User: What is the target, and where does the binder sit?

Expert: The target is a ClpX-type ZB domain-containing protein. A 75-residue minibinder covers a site built from helix, strands and loops. Nothing here is measured: all structures and binding effects are model predictions.

User: Here are the sequences.

Target: MSYTFKKTITKRWEVTQVALNFMNFGDFYRVRQDKKKCELCNRDFTEEDMAHLAFVKGKKNHLICTKCATEAVEGGAKSFDRRDKDV

Starting binder: GVYIVGDNILIDVDDNPIAVHLSMFTSDRPVRVFNPSDGYTYDVKYDKKKDTATVIVTDPDGNVRVFTARRLPDQ

The two are predicted to dock like this:
Amino acid sequence: MSYTFKKTITKRWEVTQVALNFMNFGDFYRVRQDKKKCELCNRDFTEEDMAHLAFVKGKKNHLICTKCATEAVEGGAKSFDRRDKDV
Amino acid sequence: GVYIVGDNILIDVDDNPIAVHLSMFTSDRPVRVFNPSDGYTYDVKYDKKKDTATVIVTDPDGNVRVFTARRLPDQ
Repeated sequence: MSYTFKKTITKRWEVTQVALNFMNFGDFYRVRQDKKKCELCNRDFTEEDMAHLAFVKGKKNHLICTKCATEAVEGGAKSFDRRDKDV
Repeated sequence: GVYIVGDNILIDVDDNPIAVHLSMFTSDRPVRVFNPSDGYTYDVKYDKKKDTATVIVTDPDGNVRVFTARRLPDQ
């Protein structure tokens, strides 16, 4: 009798703050071509995506997608909008 | 380095980027931004006529560096 055991190791990040609407990803990518993915969930950005910035305790800022930004704020991270108006 | 891209001044120093949106410059007054993850302070002045910016970066030890940003040309 045999079976396969798979184990996923999840990285854990203490996101303390999120800068919502940090930059359009396409614009950011013109400067930082080494950052293609959300640094929390590893999904690829597209040119049209809005990127957000996570402030991670004890680490450098992380470029994150809207889904991860929403999850971090709902989970208790403070947030502020880099733009000066709601819409 | 520091760059103007789209509607933002992108400040990418010491591999820890932050941005200031150009709409924050409602007068000739500079904008100050603080990065809570590493304690860096950025004093940013934008020249609308020249489309250039000056960024003064102060690290948590008080060391000061000055950068000038120009707009990245379109592709």

Do the binder substitutions Ala19Pro and Ser37Asp together raise binding?

Expert: They don't; predicted binding falls sharply. Proline lacks an amide hydrogen, and strand position 19 loses its backbone hydrogen bond to target Arg82. Loop residue 37 switches its hydrogen bond from target Asn61 to Thr16. Either substitution could be responsible.

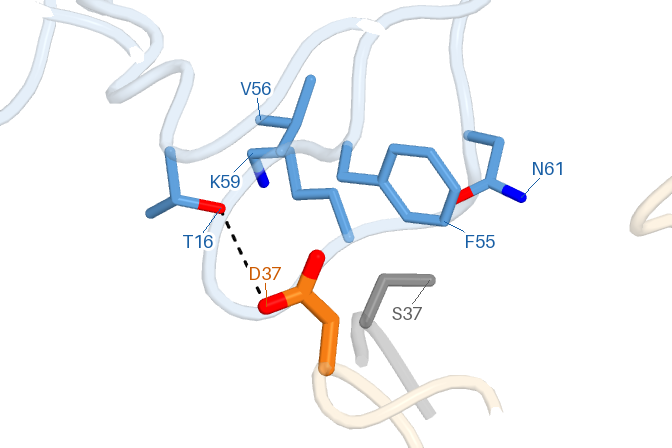
Ser37Asp near target Thr16 and Asn61, with the old side chain gray, the new one orange and target residues blue. Dashes in these pictures mark polar contacts in a single prediction; the text goes by what most predictions agree on, which may be fewer bonds.

User: What verdict would you give Met24Arg?

Expert: Favourable; predicted binding goes up. The loop methionine only grazes target Arg82, whereas arginine lies against target Asp86 and forms a salt bridge, which probably explains the gain. This mutant becomes the current lead, the basis for further substitutions.

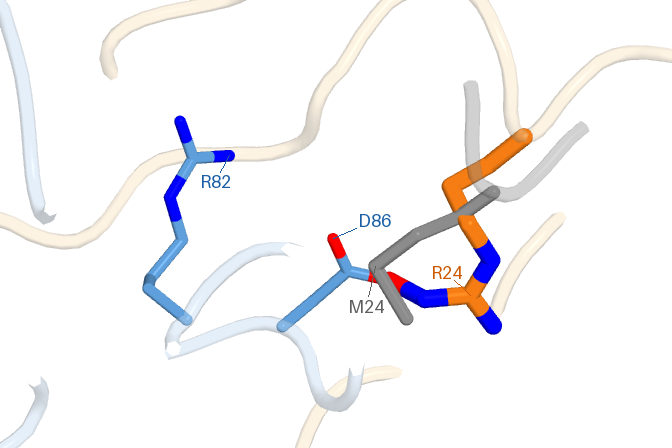
Met24Arg with target Arg82 and Asp86.

User: Does Asp12Tyr with Leu72Tyr compromise recognition?

Expert: Yes, modelled recognition suffers. Strand residue 12 gains contact with target Phe28 but gives up its salt bridge to Arg32. Loop residue 72 reaches target Val31 but loses a backbone hydrogen bond to Arg30. The added packing may not repay those polar losses.

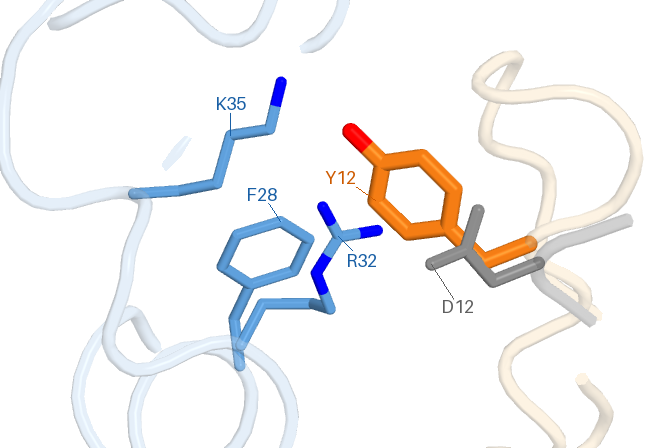
Asp12Tyr with target Phe28 and Arg32.

User: Judge Pro36Glu with Asp74Pro: does binding drop?

Expert: No, it is predicted to climb. Loop residue 36 trades contact with target Phe55 for a salt bridge to Lys85. Residue 74 still only brushes target Arg30, but binder Gln75 now rests against it. Neither substitution can take sole credit, and both join the current lead.

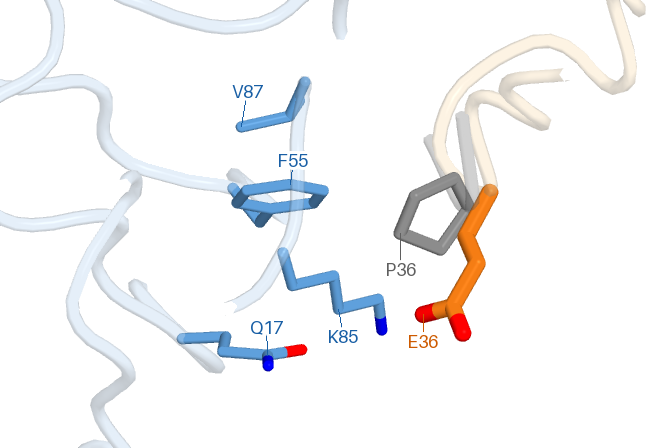
Pro36Glu with target Phe55 and Lys85.

User: Is binding preserved with Asn16Ser and Ala19Val?

Expert: No, predicted binding is greatly reduced. Serine keeps the loop's contacts with target Lys60 and Asn61, and valine adds one with target Arg82. Elsewhere, binder Asp14 and Glu36 lose their bonds to target Lys60 and Lys85, suggesting a shifted fit.

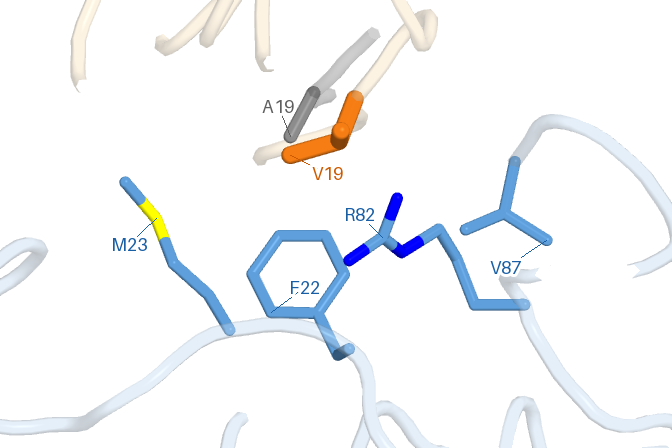
Ala19Val with target Phe22, Arg82 and Val87.

User: Would Leu72Val hurt the binder's grip?

Expert: Yes, it is expected to weaken it. Valine still touches target Arg30 and adds a backbone hydrogen bond, but binder Gln75 loses contact with that arginine. The longer leucine may position this end of the binder better.

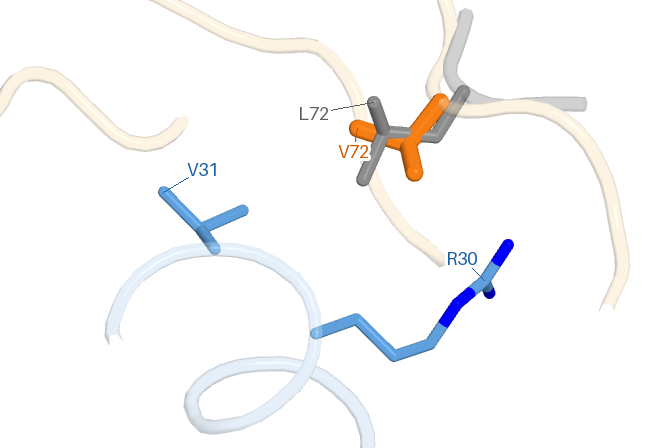
Leu72Val with target Arg30 and Val31.

User: Say whether Pro17Ile raises binding.

Expert: It doesn't; it lowers predicted binding. Isoleucine keeps contact with target Phe28, adds Phe22 and Lys35, and makes a backbone hydrogen bond to Asn61, while binder Glu36 loses its salt bridge. Proline's rigidity may serve this loop better than extra contacts do.

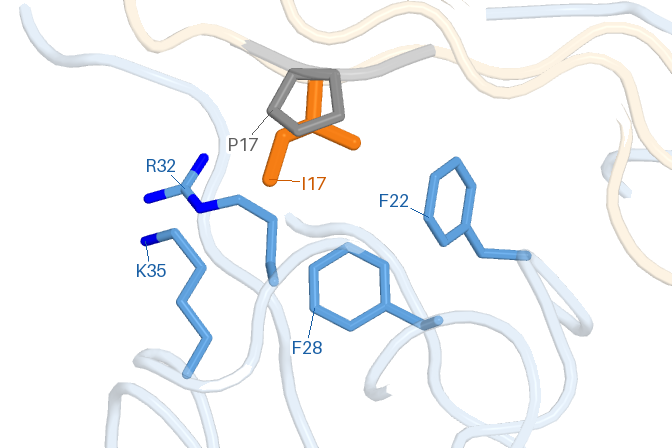
Pro17Ile with target Phe22, Phe28 and Lys35.

User: What is your verdict on Pro17Tyr with Asn35Lys?

Expert: Unfavourable; computed binding goes down. Tyrosine reaches target Leu53, Leu63 and Glu39, and the strand lysine meets target Phe55. However, binder Ile18, Ala19 and His21 lose their hold on Asp86 and Val87 in the target's tail, which may outweigh those gains.

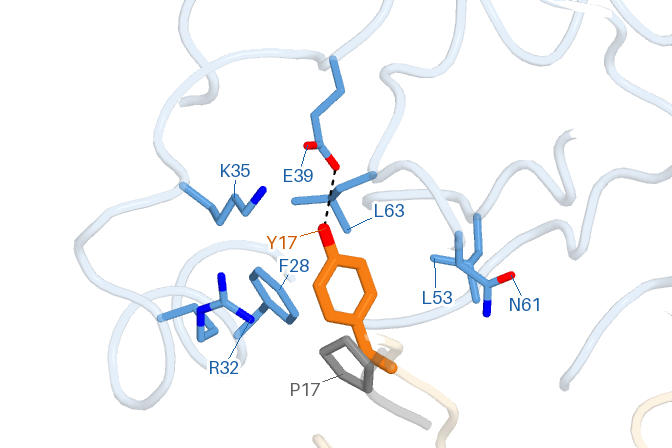
Pro17Tyr with target Phe28, Glu39, Leu53 and Leu63.

User: Does Pro74Ile compromise recognition?

Expert: Yes, predicted recognition is compromised. Both residues merely skim target Arg30, but with isoleucine, binder Gln75 no longer leans on it. Proline perhaps helps indirectly by shaping the loop.

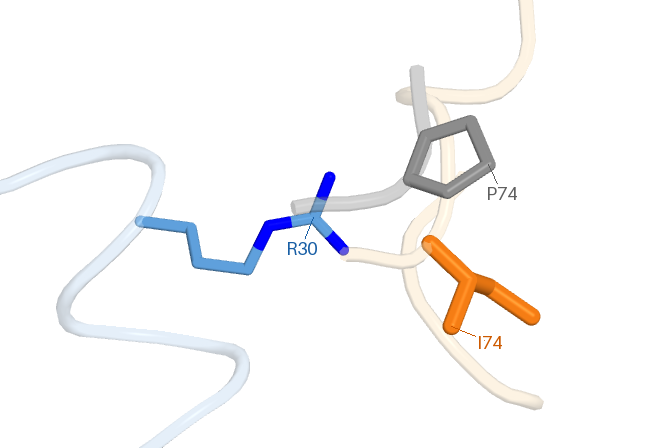
Pro74Ile with target Arg30.

User: Judge the double reversion Arg24Met and Glu36Pro: does binding drop?

Expert: Yes, it drops in the prediction. Proline regains contact with target Phe55, but the salt bridges to target Asp86 and Lys85 vanish, along with backbone bonds to Asp86 and Val87. Together, the charged side chains seem to secure that tail.

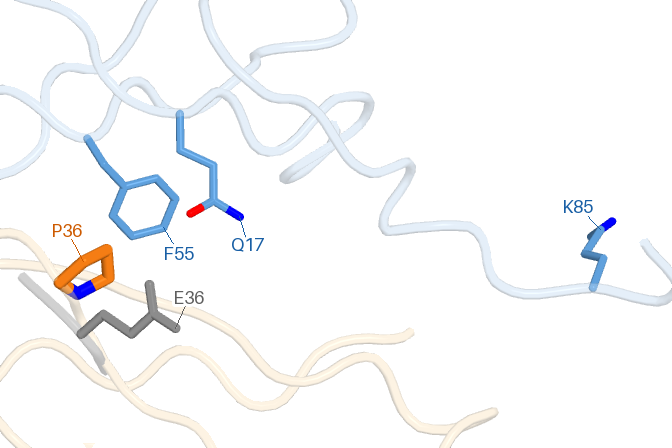
Glu36Pro with target Phe55 and Lys85.

User: Is binding preserved with Leu10Val and Ala19Met?

Expert: No, predicted binding is severely reduced. In the current lead, strand residue Leu10 nestles against target Met23, Phe28 and Val31, and binder Ala19 against target Phe22. The mutant cannot be placed reliably, so its contacts offer no explanation.

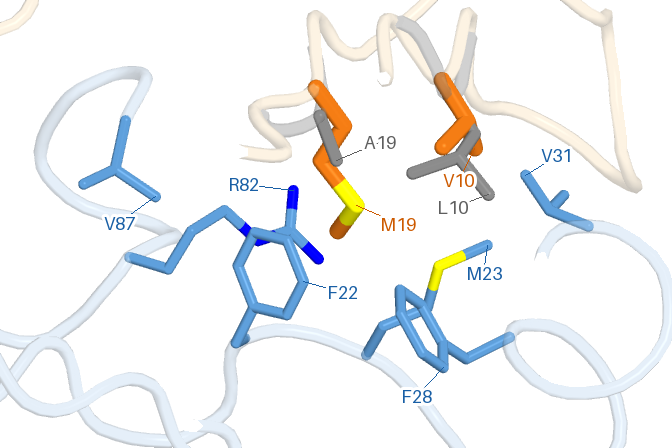
Leu10Val and Ala19Met with target Phe22, Met23, Phe28 and Val31.

User: Would Val2Ala with Asp14Asn hurt the grip?

Expert: No, it is expected to improve it. Strand residue 2 has no lasting target contact either way, and loop residue 14 keeps its backbone bond to target Lys60. Binder Glu36 swaps its bridge with target Lys85 for a hydrogen bond to Gln17. These contacts don't clearly explain the gain. Both substitutions enter the current lead.

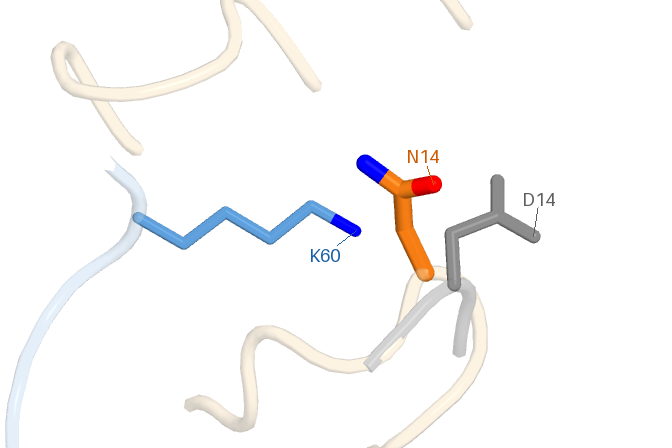
Asp14Asn with target Lys60.

User: Does Arg24Asp raise binding?

Expert: It doesn't; predicted binding falls steeply. Arginine pairs with target Asp86 and hydrogen-bonds to the backbone of target Arg82 and Arg83. Aspartate holds none of these, and binder Ile18 and Ala19 release target Val87. A short, negative side chain is probably repelled by this acidic tail.

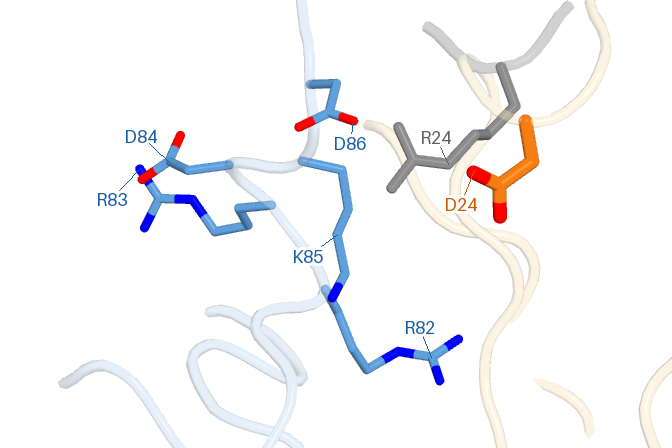
Arg24Asp with target Arg82, Arg83 and Asp86.

User: What verdict does Ala19Glu get?

Expert: Unfavourable; modelled binding goes down. Glutamate gains a salt bridge to target Arg82 but loses the backbone pairing with target Val87, while binder Asn8 loses its own bond to Arg82. Alanine's small size may leave room for the target's tail.

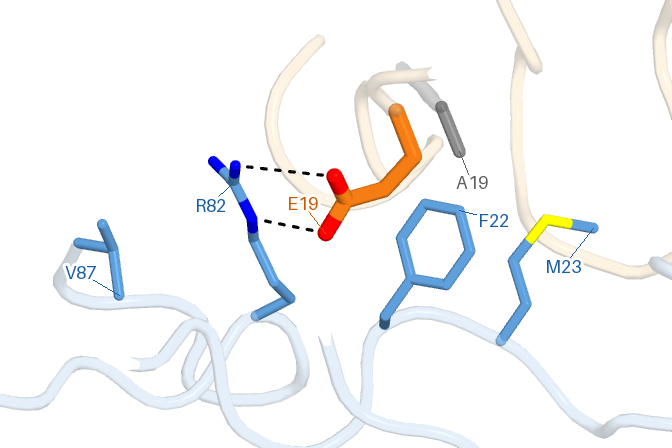
Ala19Glu with target Phe22, Arg82 and Val87.

User: Does Leu10Met with Asp15Leu compromise recognition?

Expert: Yes, computed recognition declines. Methionine keeps leucine's hydrophobic partners and also reaches target Arg32, but loop residue 15 loses its salt bridge to that arginine. The missing charge is a plausible cause, though this mutant doesn't isolate it.

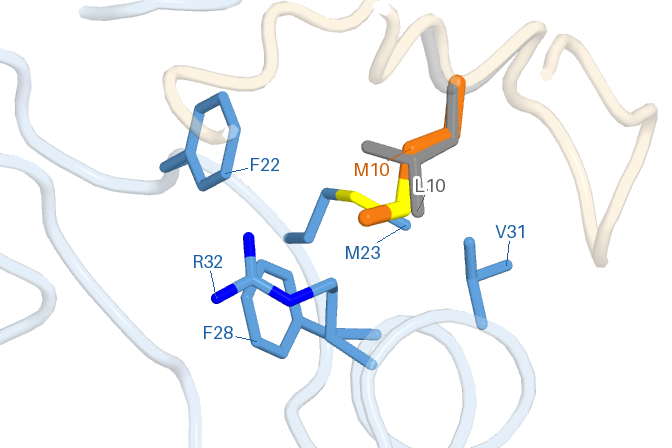
Leu10Met with target Met23, Phe28, Val31 and Arg32.

User: Judge Asp15Asn with Ala19Leu: does binding drop?

Expert: Yes, predicted binding drops a long way. Residue 15's salt bridge to target Arg32 becomes a hydrogen bond. Leucine adds contacts with target Met23 and Arg82, while binder Asn35 and Glu36 lose theirs with target Asn61, Gln17 and Phe55. Lost charge, added bulk or both could be responsible.

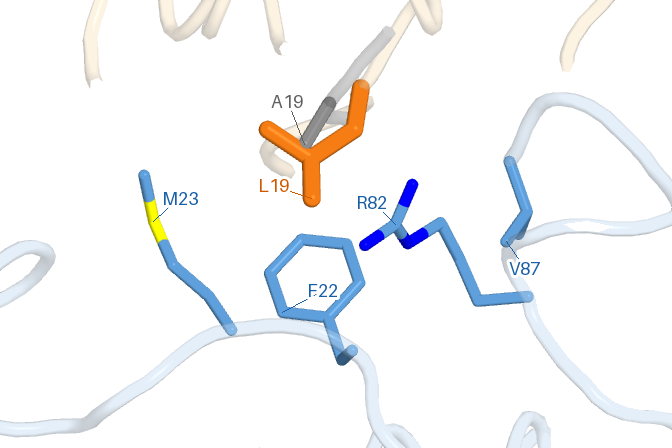
Ala19Leu with target Phe22, Met23 and Arg82.

User: Is binding preserved with the binder substitutions Val5Asn and Val31Tyr?

Expert: No, it is predicted to be much reduced. Asparagine replaces valine's packing against target Asp27 with hydrogen bonds to Asp27 and Arg30, and tyrosine bonds to target Asp86. Binder Glu36 leaves target Phe55, but the contacts hardly explain so large a fall. Both valines sit in strands, which they may help stabilise.

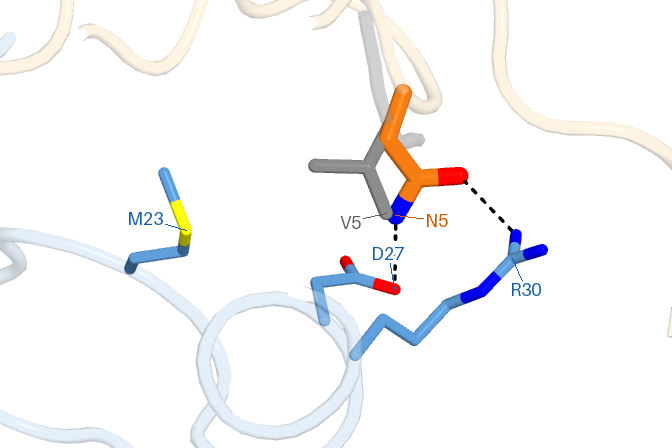
Val5Asn with target Asp27 and Arg30.

User: Which design is best overall?

Expert: The current lead, carrying Val2Ala, Asp14Asn, Met24Arg, Pro36Glu and Asp74Pro. It is predicted to bind far better than the starting design, with a confidently modelled interface.

Final binder: GAYIVGDNILIDVNDNPIAVHLSRFTSDRPVRVFNESDGYTYDVKYDKKKDTATVIVTDPDGNVRVFTARRLPPQ

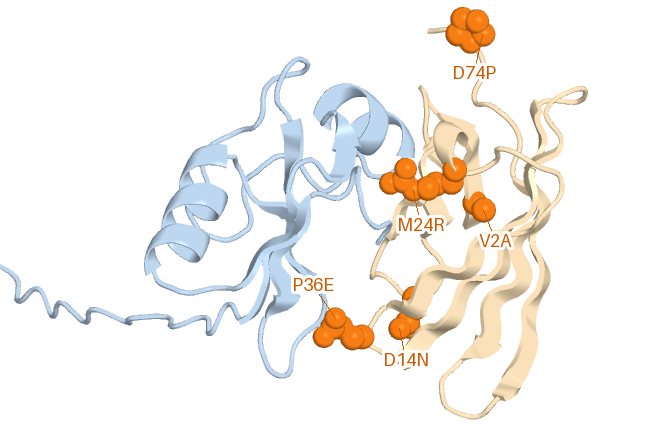
The final complex, with the target pale blue, the binder pale orange and side chains that differ from the start as orange spheres.

User: What does this target want from a binder?

Expert: The predictions favour a hydrophobic centre with polar anchors around it. Binder Tyr3, Leu10, Pro17 and Ala19 cover target Phe22, Met23, Phe28 and Val31. Acidic side chains at binder positions 12 and 15 pair with target Arg32, while binder Asn16, Asn35 and Ser37 hydrogen-bond to target Asn61. Arginine at binder position 24, the only gain traced to a single substitution, holds the target's tail at Asp86. Near target Arg30, the binder does best with Leu72 and Pro74.

The predictions disfavour replacing the binder's small Ala19 or its prolines at 17 and 74, putting an acid at 24 and, less certainly, removing the charge at 12 or 15. Extra contacts are a poor guide by themselves, because they often come with losses elsewhere in the interface.